# Repressor minibinder: design log

Target, Repressor: MFPNAERYNHSTEYANKLVDRIGQTPAWIALRIGVTEKRMRYILAGSRTIKGDTTEILMSYAEQFCLESLAAEAKAAKDRARSKAATPASDV

Starting binder: SEEEETDEEARRYAREYALLLRFLVRRGESGGELSAKDLRRVAELVEEMGAVTTAAQLRRLRRELRRLARKYPVFRDVLAALQ

Backbone model:
Amino acid sequence: MFPNAERYNHSTEYANKLVDRIGQTPAWIALRIGVTEKRMRYILAGSRTIKGDTTEILMSYAEQFCLESLAAEAKAAKDRARSKAATPASDV
Amino acid sequence: SEEEETDEEARRYAREYALLLRFLVRRGESGGELSAKDLRRVAELVEEMGAVTTAAQLRRLRRELRRLARKYPVFRDVLAALQ
């Protein structure tokens, strides 16, 4: 059973929340997940408009998976840094 | 289903698989749990997925991915999401 497929949430709000958690530029993230920066920016905007024609742009499940993984890595890195700062190695 | 896939559908699925596999290769290179042999096989799959033009090609590559999914649960999630 693969419960993660049931949790697919491609909303623009969620994509922006994930990017905020990652704490990196759209360009940095796009490179890491293998999409163009332009596509990453469209995902975060939720749409693209060309000459007055607006099309909704939503991340795919593959893109959601990659963003979630990067966000988890960023959280883990922040947790390690906070732990280190709160308990410095001062045993002498 | 995979027996009803057109070549166009296979190309779309292959792009999604390539994205996920490429991402996982980077994680393996950064200290993931894949064996060196399996990491090399996944890297080869990324290249082959990028070259898919037919449904028969995708079916062959899916079989290889299913074998990897038996060893590494993360690939099960990938298969489920794209089927």

Structures and outcomes on this page are all computed; they are likely, but no experiment has checked them.

## 1. L19M

The first candidate carried a single mutation in helix 1 of the binder. L19 packed against the target's A62, a small residue in a target helix. The mutation swapped one greasy side chain for a longer, more flexible one.

Under L19M, the interface with the target was predicted to become neither stronger nor weaker, so the starting design stayed the baseline. M19 kept A62 and also reached the target's E63. The extra contact probably added little because it set a greasy side chain beside a charged one.

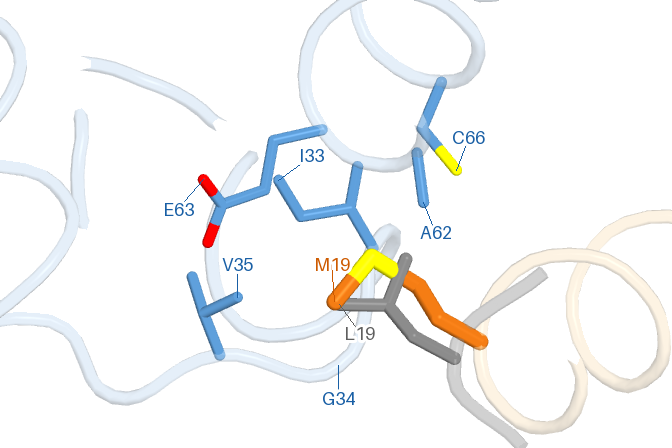
Close-up of L19M, with the old side chain in gray, the new one in orange and the target's I33, G34, V35, A62, E63 and C66 in blue. Only one of the repeated predictions is pictured each time, with dashes for its possible hydrogen bonds; the text counts only contacts that most of the models share.

## 2. A81F

A81 sits in helix 4 of the binder, where its small methyl group rested on the target's Y61. The mutation put a large aromatic ring in its place.

Mutation: A81F | predicted binding call: unchanged relative to the baseline, which was kept. F81 still touched Y61 and no other target residue. The added bulk seems to have found no new surface to cover, which would fit the flat result.

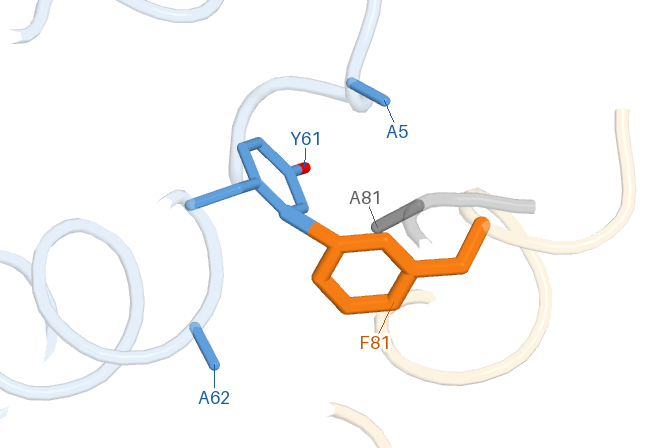
Close-up of A81F with the target's A5, Y61 and A62.

## 3. R22F

R22, in helix 1, had no lasting contact with the target in the baseline. The mutation removed its positive charge and installed a greasy aromatic ring.

In silico, the R22F variant's affinity declined far below that of the baseline, which was retained. The model no longer settled on one placement of the binder, so F22 has no contacts that can be trusted. Nor do the old contacts explain the loss, since R22 had none. An exposed greasy ring may simply have been a poor substitute for a charge here.

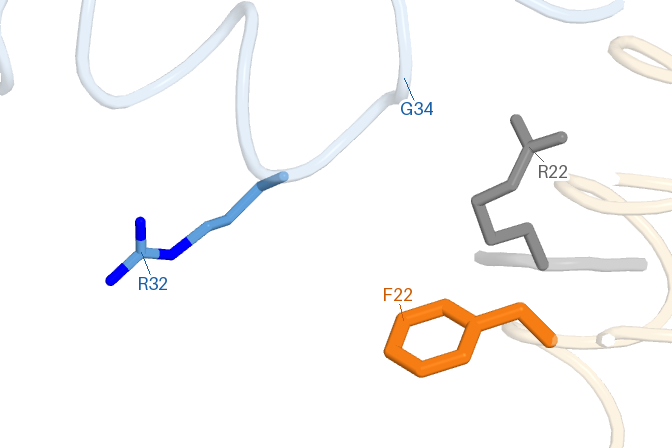
Close-up of R22F with the target's R32 and G34.

## 4. E16Y and D77W

This candidate changed two helices at once. In helix 1, E16 hydrogen-bonded to the target's S60. In helix 4, D77 made only marginal contact with the target's F2, N4 and Y61. Both acidic residues became large aromatics.

With E16Y and D77W engineered into the binder, the target was expected to find it a far looser partner, and the baseline stood. Neither new side chain could be placed reliably. Loss of the acid that met S60 may have contributed, but the two mutations were not separated.

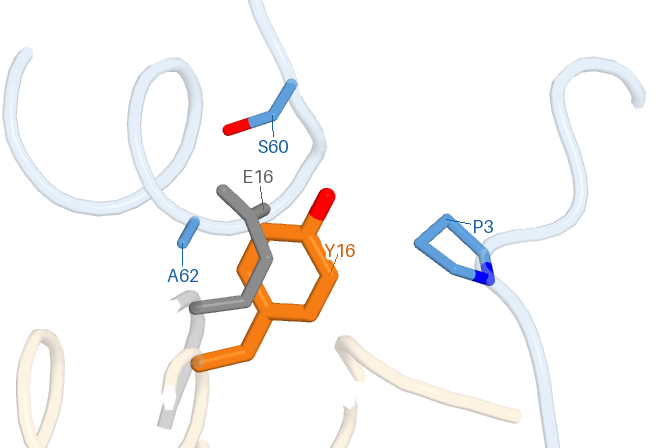
Close-up of E16Y with the target's P3, S60 and A62.

## 5. V74P

V74, near the start of helix 4, packed against the target's F65, an aromatic residue. Proline is also greasy, but its side chain is tied back to the backbone.

Under V74P, the predicted interface became neither stronger nor weaker, and the baseline did not change. P74 had no steady contact with the target. The design therefore appears not to have leaned heavily on the contact between V74 and F65.

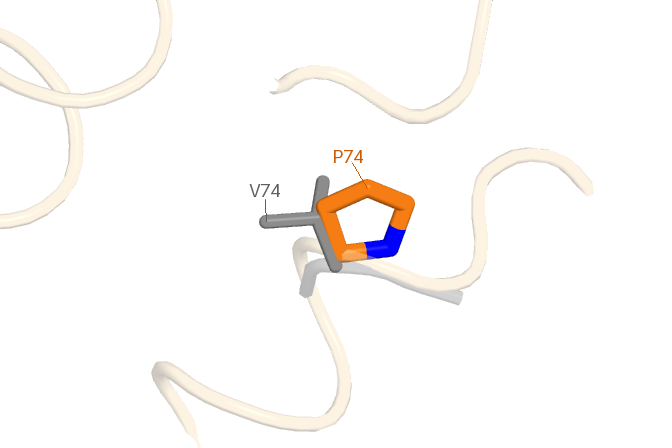
Close-up of V74P, with the old binder laid onto the new pose and no target residue close enough to be drawn.

## 6. L19R and L20H

Two neighbors in helix 1 changed together. L19 packed on the target's A62, while L20 covered both A62 and F65. Arginine brought a positive charge to the first position, and histidine brought a polar ring to the second.

Mutations: L19R, L20H | predicted binding call: greatly weakened relative to the baseline, which was kept. The model gave no dependable position for either new side chain. Polar groups probably paid a price for facing the greasy surface of A62 and F65, though the pair does not show which one mattered more.

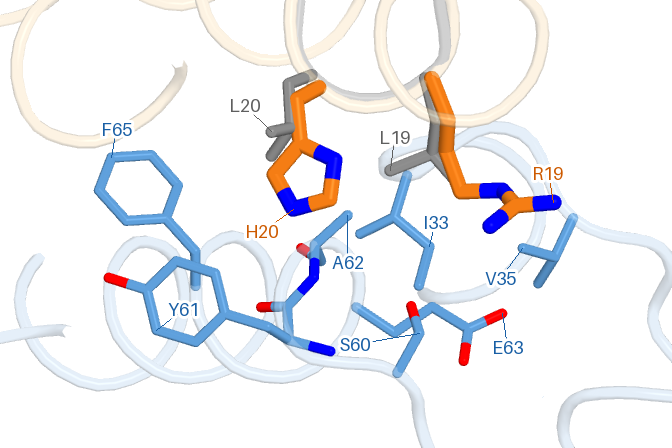
Close-up of L19R and L20H, laid onto the earlier design's pose, with the target's I33, V35, S60, Y61, A62, E63 and F65.

## 7. L20I and R60Q

L20 was paired this time with R60, a helix 3 residue without steady target contact. Isoleucine kept position 20 greasy but moved its branch closer to the backbone. Glutamine removed the charge at position 60.

In silico, the affinity of the L20I and R60Q variant improved greatly over the baseline, and both mutations were carried forward. I20 held A62 and F65 and added the target's Y61, while Q60 still touched nothing. Elsewhere, R27 gained contact with E73, V78 with F65 and L82 with Y61. Isoleucine's shape may have suited this greasy patch better, but the share owed to R60Q is unknown.

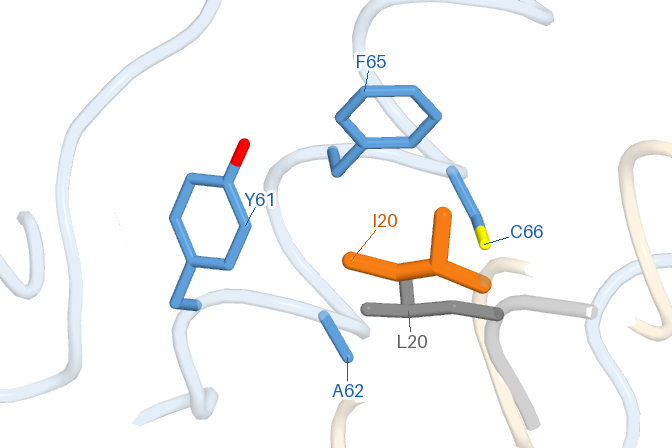
Close-up of L20I with the target's Y61, A62, F65 and C66.

## 8. F23Y and L24T

In the new baseline, F23 of helix 1 packed on the target's I33, C66, S69 and L70. Its neighbor L24 only grazed F65. Tyrosine added a hydroxyl to the ring at 23, and threonine made position 24 smaller and more polar.

With F23Y and L24T in place, the target was expected to find the binder a much looser partner, so neither was kept. No trustworthy contacts remained to compare. A short, polar threonine was perhaps a poor neighbor for F65, but the effect of F23Y cannot be told apart from it.

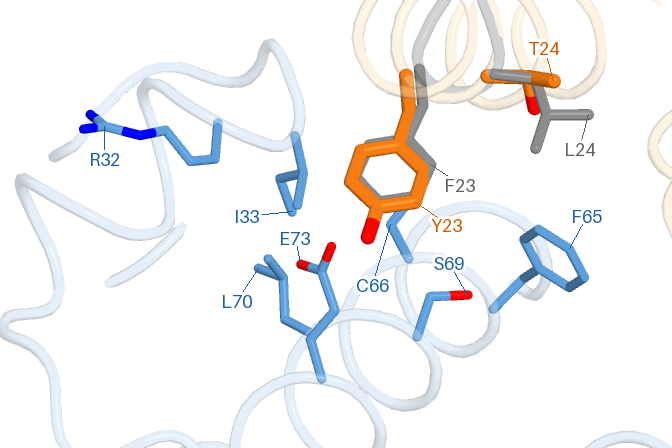
Close-up of F23Y and L24T with the target's R32, I33, F65, C66, S69, L70 and E73.

## 9. Y13E and E16Q

Both positions lie in helix 1. Y13 had no steady target contact. E16 was busier: it hydrogen-bonded to S60 and to the backbone of Y61 and A62, and it packed on A62. Glutamine is nearly the same size as glutamate but carries no charge.

Under Y13E and E16Q, the interface was predicted to become weaker, and the baseline remained. E13 still made no steady contact. Q16 kept its packing on A62 and the hydrogen bond to that residue's backbone, but lost those to S60 and Y61. The thinner hydrogen bonding may account for the decline, with the caveat that Y13E came along.

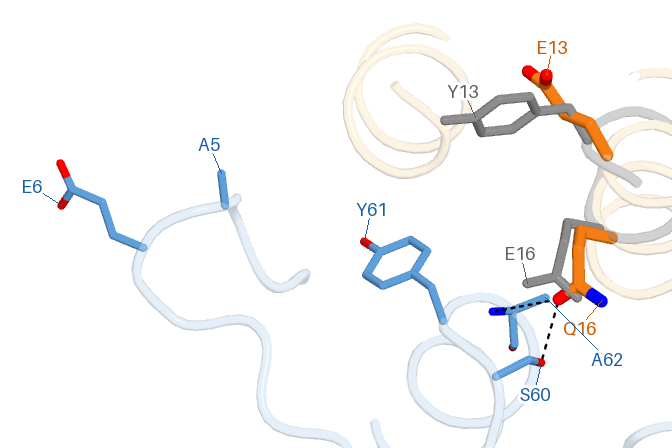
Close-up of Y13E and E16Q with the target's A5, E6, S60, Y61 and A62.

## 10. L19I and I20Y

L19 packed on the target's A62, and I20 on Y61, A62 and F65. The first mutation was a modest change of greasy shape; the second brought in a much larger ring with a hydroxyl.

Mutations: L19I, I20Y | predicted binding call: far weaker than the baseline, which was retained. The model lost any clear placement of the binder. Tyrosine's size is the likelier problem in a spot already filled by isoleucine, although L19I was not tested apart from it.

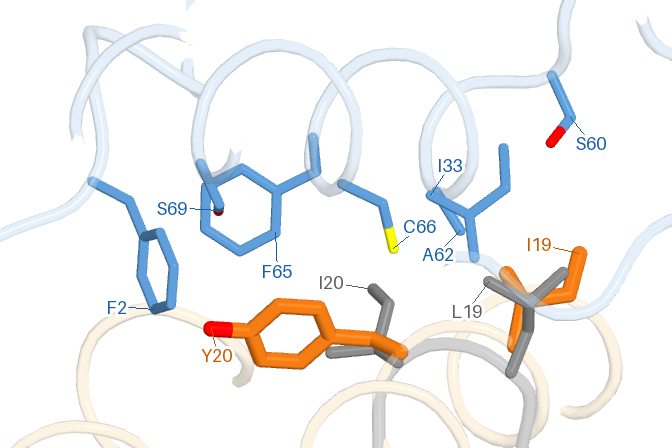
Close-up of L19I and I20Y with the target's F2, I33, S60, A62, F65, C66 and S69.

## 11. F23E and A81L

F23 packed on the target's I33, C66, S69 and L70, and A81 on Y61. Here an acid replaced the helix 1 aromatic, while leucine enlarged the helix 4 alanine.

In silico, the F23E and A81L variant's affinity was on par with that of the baseline, which did not change. E23 packed on F65, C66 and S69 and hydrogen-bonded to S69, while L81 touched A5 and Y61. L19 reached G34, and the binder's R15 paired with the target's E63 but also sat near its like-charged R39. Against that, R27 lost its salt bridge with E73, and V78 its contact with F65. These gains and losses may have roughly cancelled.

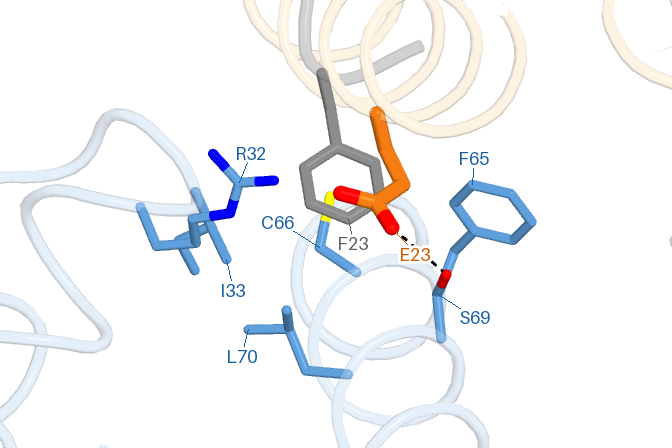
Close-up of F23E with the target's R32, I33, F65, C66, S69 and L70.

## 12. L24V

L24, in helix 1, made slight contact with the target's F65. Valine is just as greasy but shorter.

With L24V engineered into the binder, the target was expected to find it a looser partner, so leucine stayed. V24 had no steady contact with the target. R27 also lost its packing on E73, and A81 its packing on Y61. The shorter side chain probably fell short of F65.

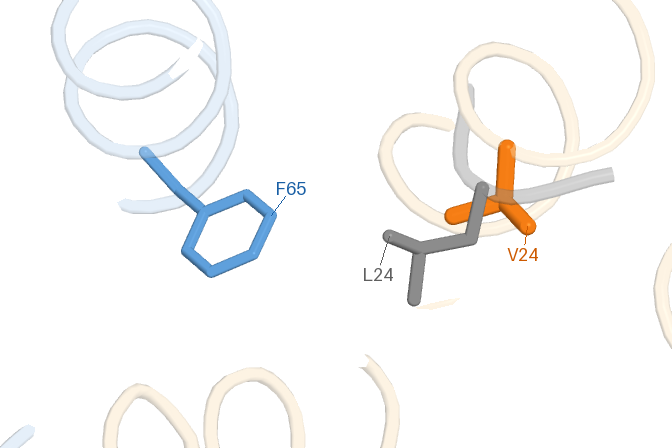
Close-up of L24V with the target's F65.

## 13. L19G and R27L

Both mutations were in helix 1. L19 packed on the target's A62. R27 hydrogen-bonded to S69 and formed a salt bridge with E73, packing against it as well. Glycine removed one side chain altogether, and leucine removed the other's charge.

Under L19G and R27L, the predicted interface became far weaker, and the baseline stood. No reliable contacts could be read for either position. Leucine cannot form a salt bridge with E73, which is one plausible cost; the loss of the side chain at 19 is another.

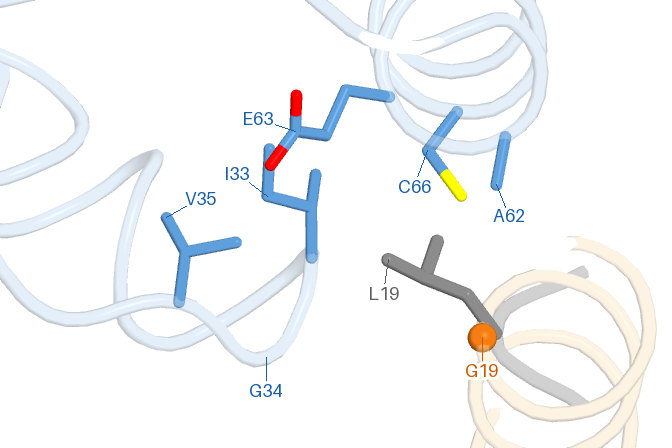
Close-up of L19G with the target's I33, G34, V35, A62, E63 and C66.

## 14. L19M

This was the mutation of the first candidate, now made in a baseline carrying I20 and Q60. L19 still packed on the target's A62.

Mutation: L19M | predicted binding call: improved relative to the baseline, and M19 was carried forward. M19 touched A62 and E63, exactly as it had in the starting design. The contacts therefore do not explain why the outcome differed. The altered surroundings, including I20 next door, may have made the longer side chain more useful.

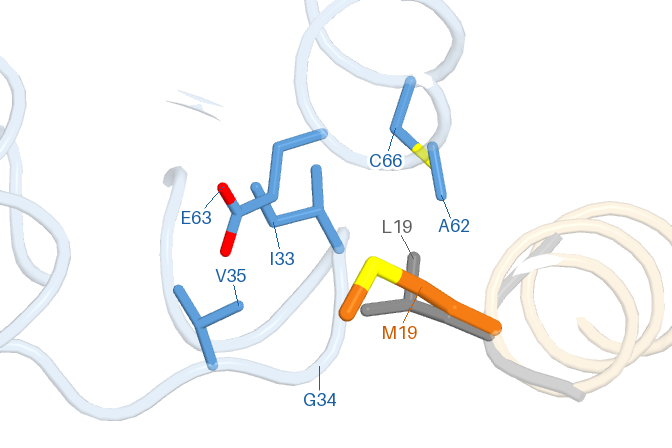
Close-up of L19M with the target's I33, G34, V35, A62, E63 and C66.

## 15. I20R

I20 packed on the target's Y61, A62 and F65. This candidate replaced it, and nothing else, with a long, positively charged arginine.

In silico, the I20R variant's affinity declined far below the baseline's, and I20 was kept. The binder no longer had a well-defined position on the target. With no second mutation to share the blame, the result points to position 20 itself, where a charge was probably unwelcome among greasy and aromatic neighbors.

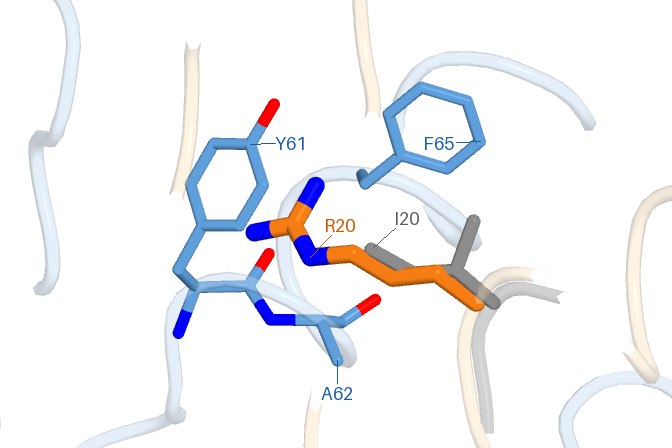
Close-up of I20R, laid onto the earlier design's pose, with the target's Y61, A62 and F65.

## 16. Y13W and E16M

Y13 just brushed the target's F2. E16 hydrogen-bonded to S60 and to the backbone of Y61 and A62, and packed on A62. Tryptophan enlarged the first side chain, and methionine replaced the acid with a greasy chain.

With Y13W and E16M, the target was expected to find the binder a much looser partner, so the baseline was retained. W13 had no steady contact. M16 packed on Y61 and A62 but made no hydrogen bonds. The binder also shifted, costing I20 and A81 their contacts with Y61, and V74 its contact with F65. Greasy packing at 16 probably did not make up for the lost polar contacts, though Y13W may have played a part.

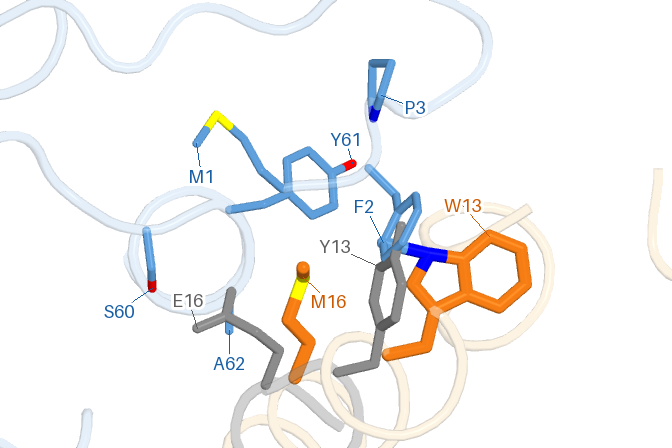
Close-up of Y13W and E16M with the target's M1, F2, P3, S60, Y61 and A62.

## 17. L24M

L24 still made only light contact with the target's F65. Methionine offered a longer greasy side chain at the same point in helix 1.

Under L24M, the interface was predicted to become neither stronger nor weaker, and L24 stayed in the baseline. M24 did pack properly on F65. That single added contact was perhaps too small a gain to register.

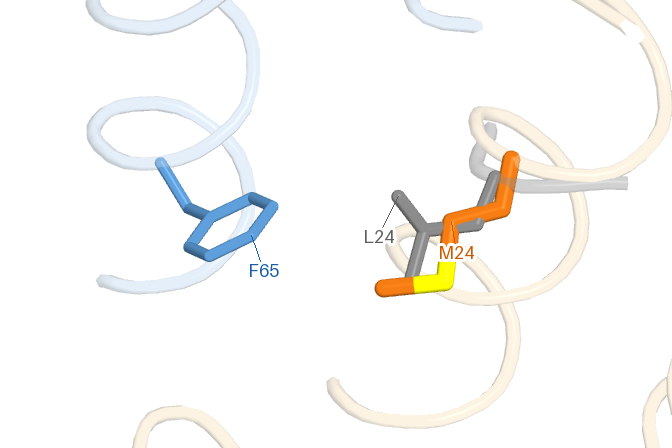
Close-up of L24M with the target's F65.

## 18. F23E and L24M

This candidate joined two mutations already seen in other settings. F23 packed on the target's I33, C66, S69 and L70, and L24 grazed F65.

Mutations: F23E, L24M | predicted binding call: improved relative to the baseline, with both carried forward. E23 packed on C66 and S69 and hydrogen-bonded to S69, while M24 packed on F2 and F65. The binder shifted, bringing M19 onto I33 and C66 and R26 into a salt bridge with E73. In exchange, E16 lost its hydrogen bond to S60, and R27 its salt bridge with E73. Since L24M alone had changed little, F23E, or its combination with M24, probably mattered; a polar partner for S69 is one possible reason.

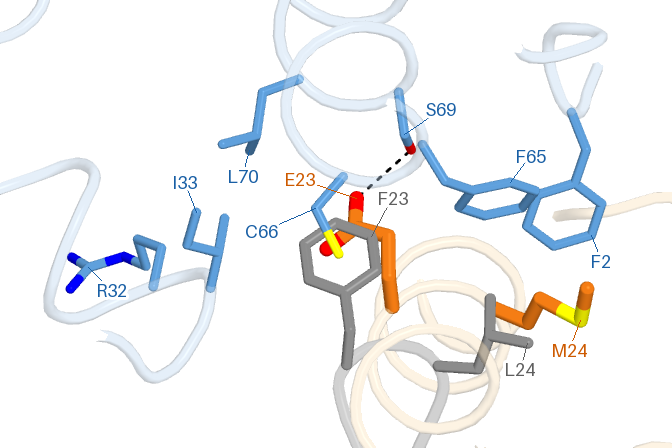
Close-up of F23E and L24M with the target's F2, R32, I33, F65, C66, S69 and L70.

## Final design

The last candidate was the overall best, predicted to bind far better than the starting design. It carried L19M, L20I, F23E, L24M and R60Q.

Final binder: SEEEETDEEARRYAREYAMILREMVRRGESGGELSAKDLRRVAELVEEMGAVTTAAQLRQLRRELRRLARKYPVFRDVLAALQ

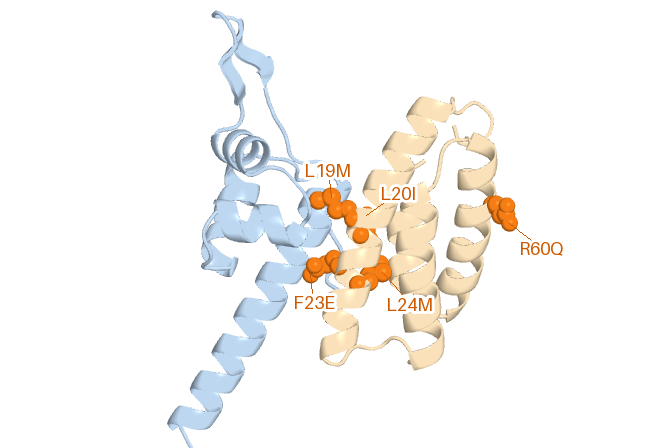
The whole final complex, with the target in pale blue, the binder in pale orange and the side chains that differ from the start as orange spheres.

## What this target wants from a binder

The predictions favor a first helix with a greasy face against the target's F2, I33, Y61, A62, F65 and C66. Position 20 was the most demanding: isoleucine was favored, and arginine alone was enough to undo the predicted complex. Histidine and tyrosine also fared badly there, though always alongside a change at 19. At 19, methionine helped only in the later background. At 24, a side chain long enough to reach F65 was favored, and shortening it to valine was not.

Toward the target's S69 and E73, the predictions favor polar and charged partners. Glutamate was accepted at 23, though never tested alone. Arginines at 26 and 27 can pair with E73, and the one candidate that lost R27 fared far worse, with L19G a possible contributor. Glutamate at 16 also looks worth keeping: every replacement was unfavorable, but each came with a second mutation.

Positions 74 and 81 in helix 4 looked more forgiving, so extra bulk at 81 promises little. R22 is best left alone, even though its contacts do not show why.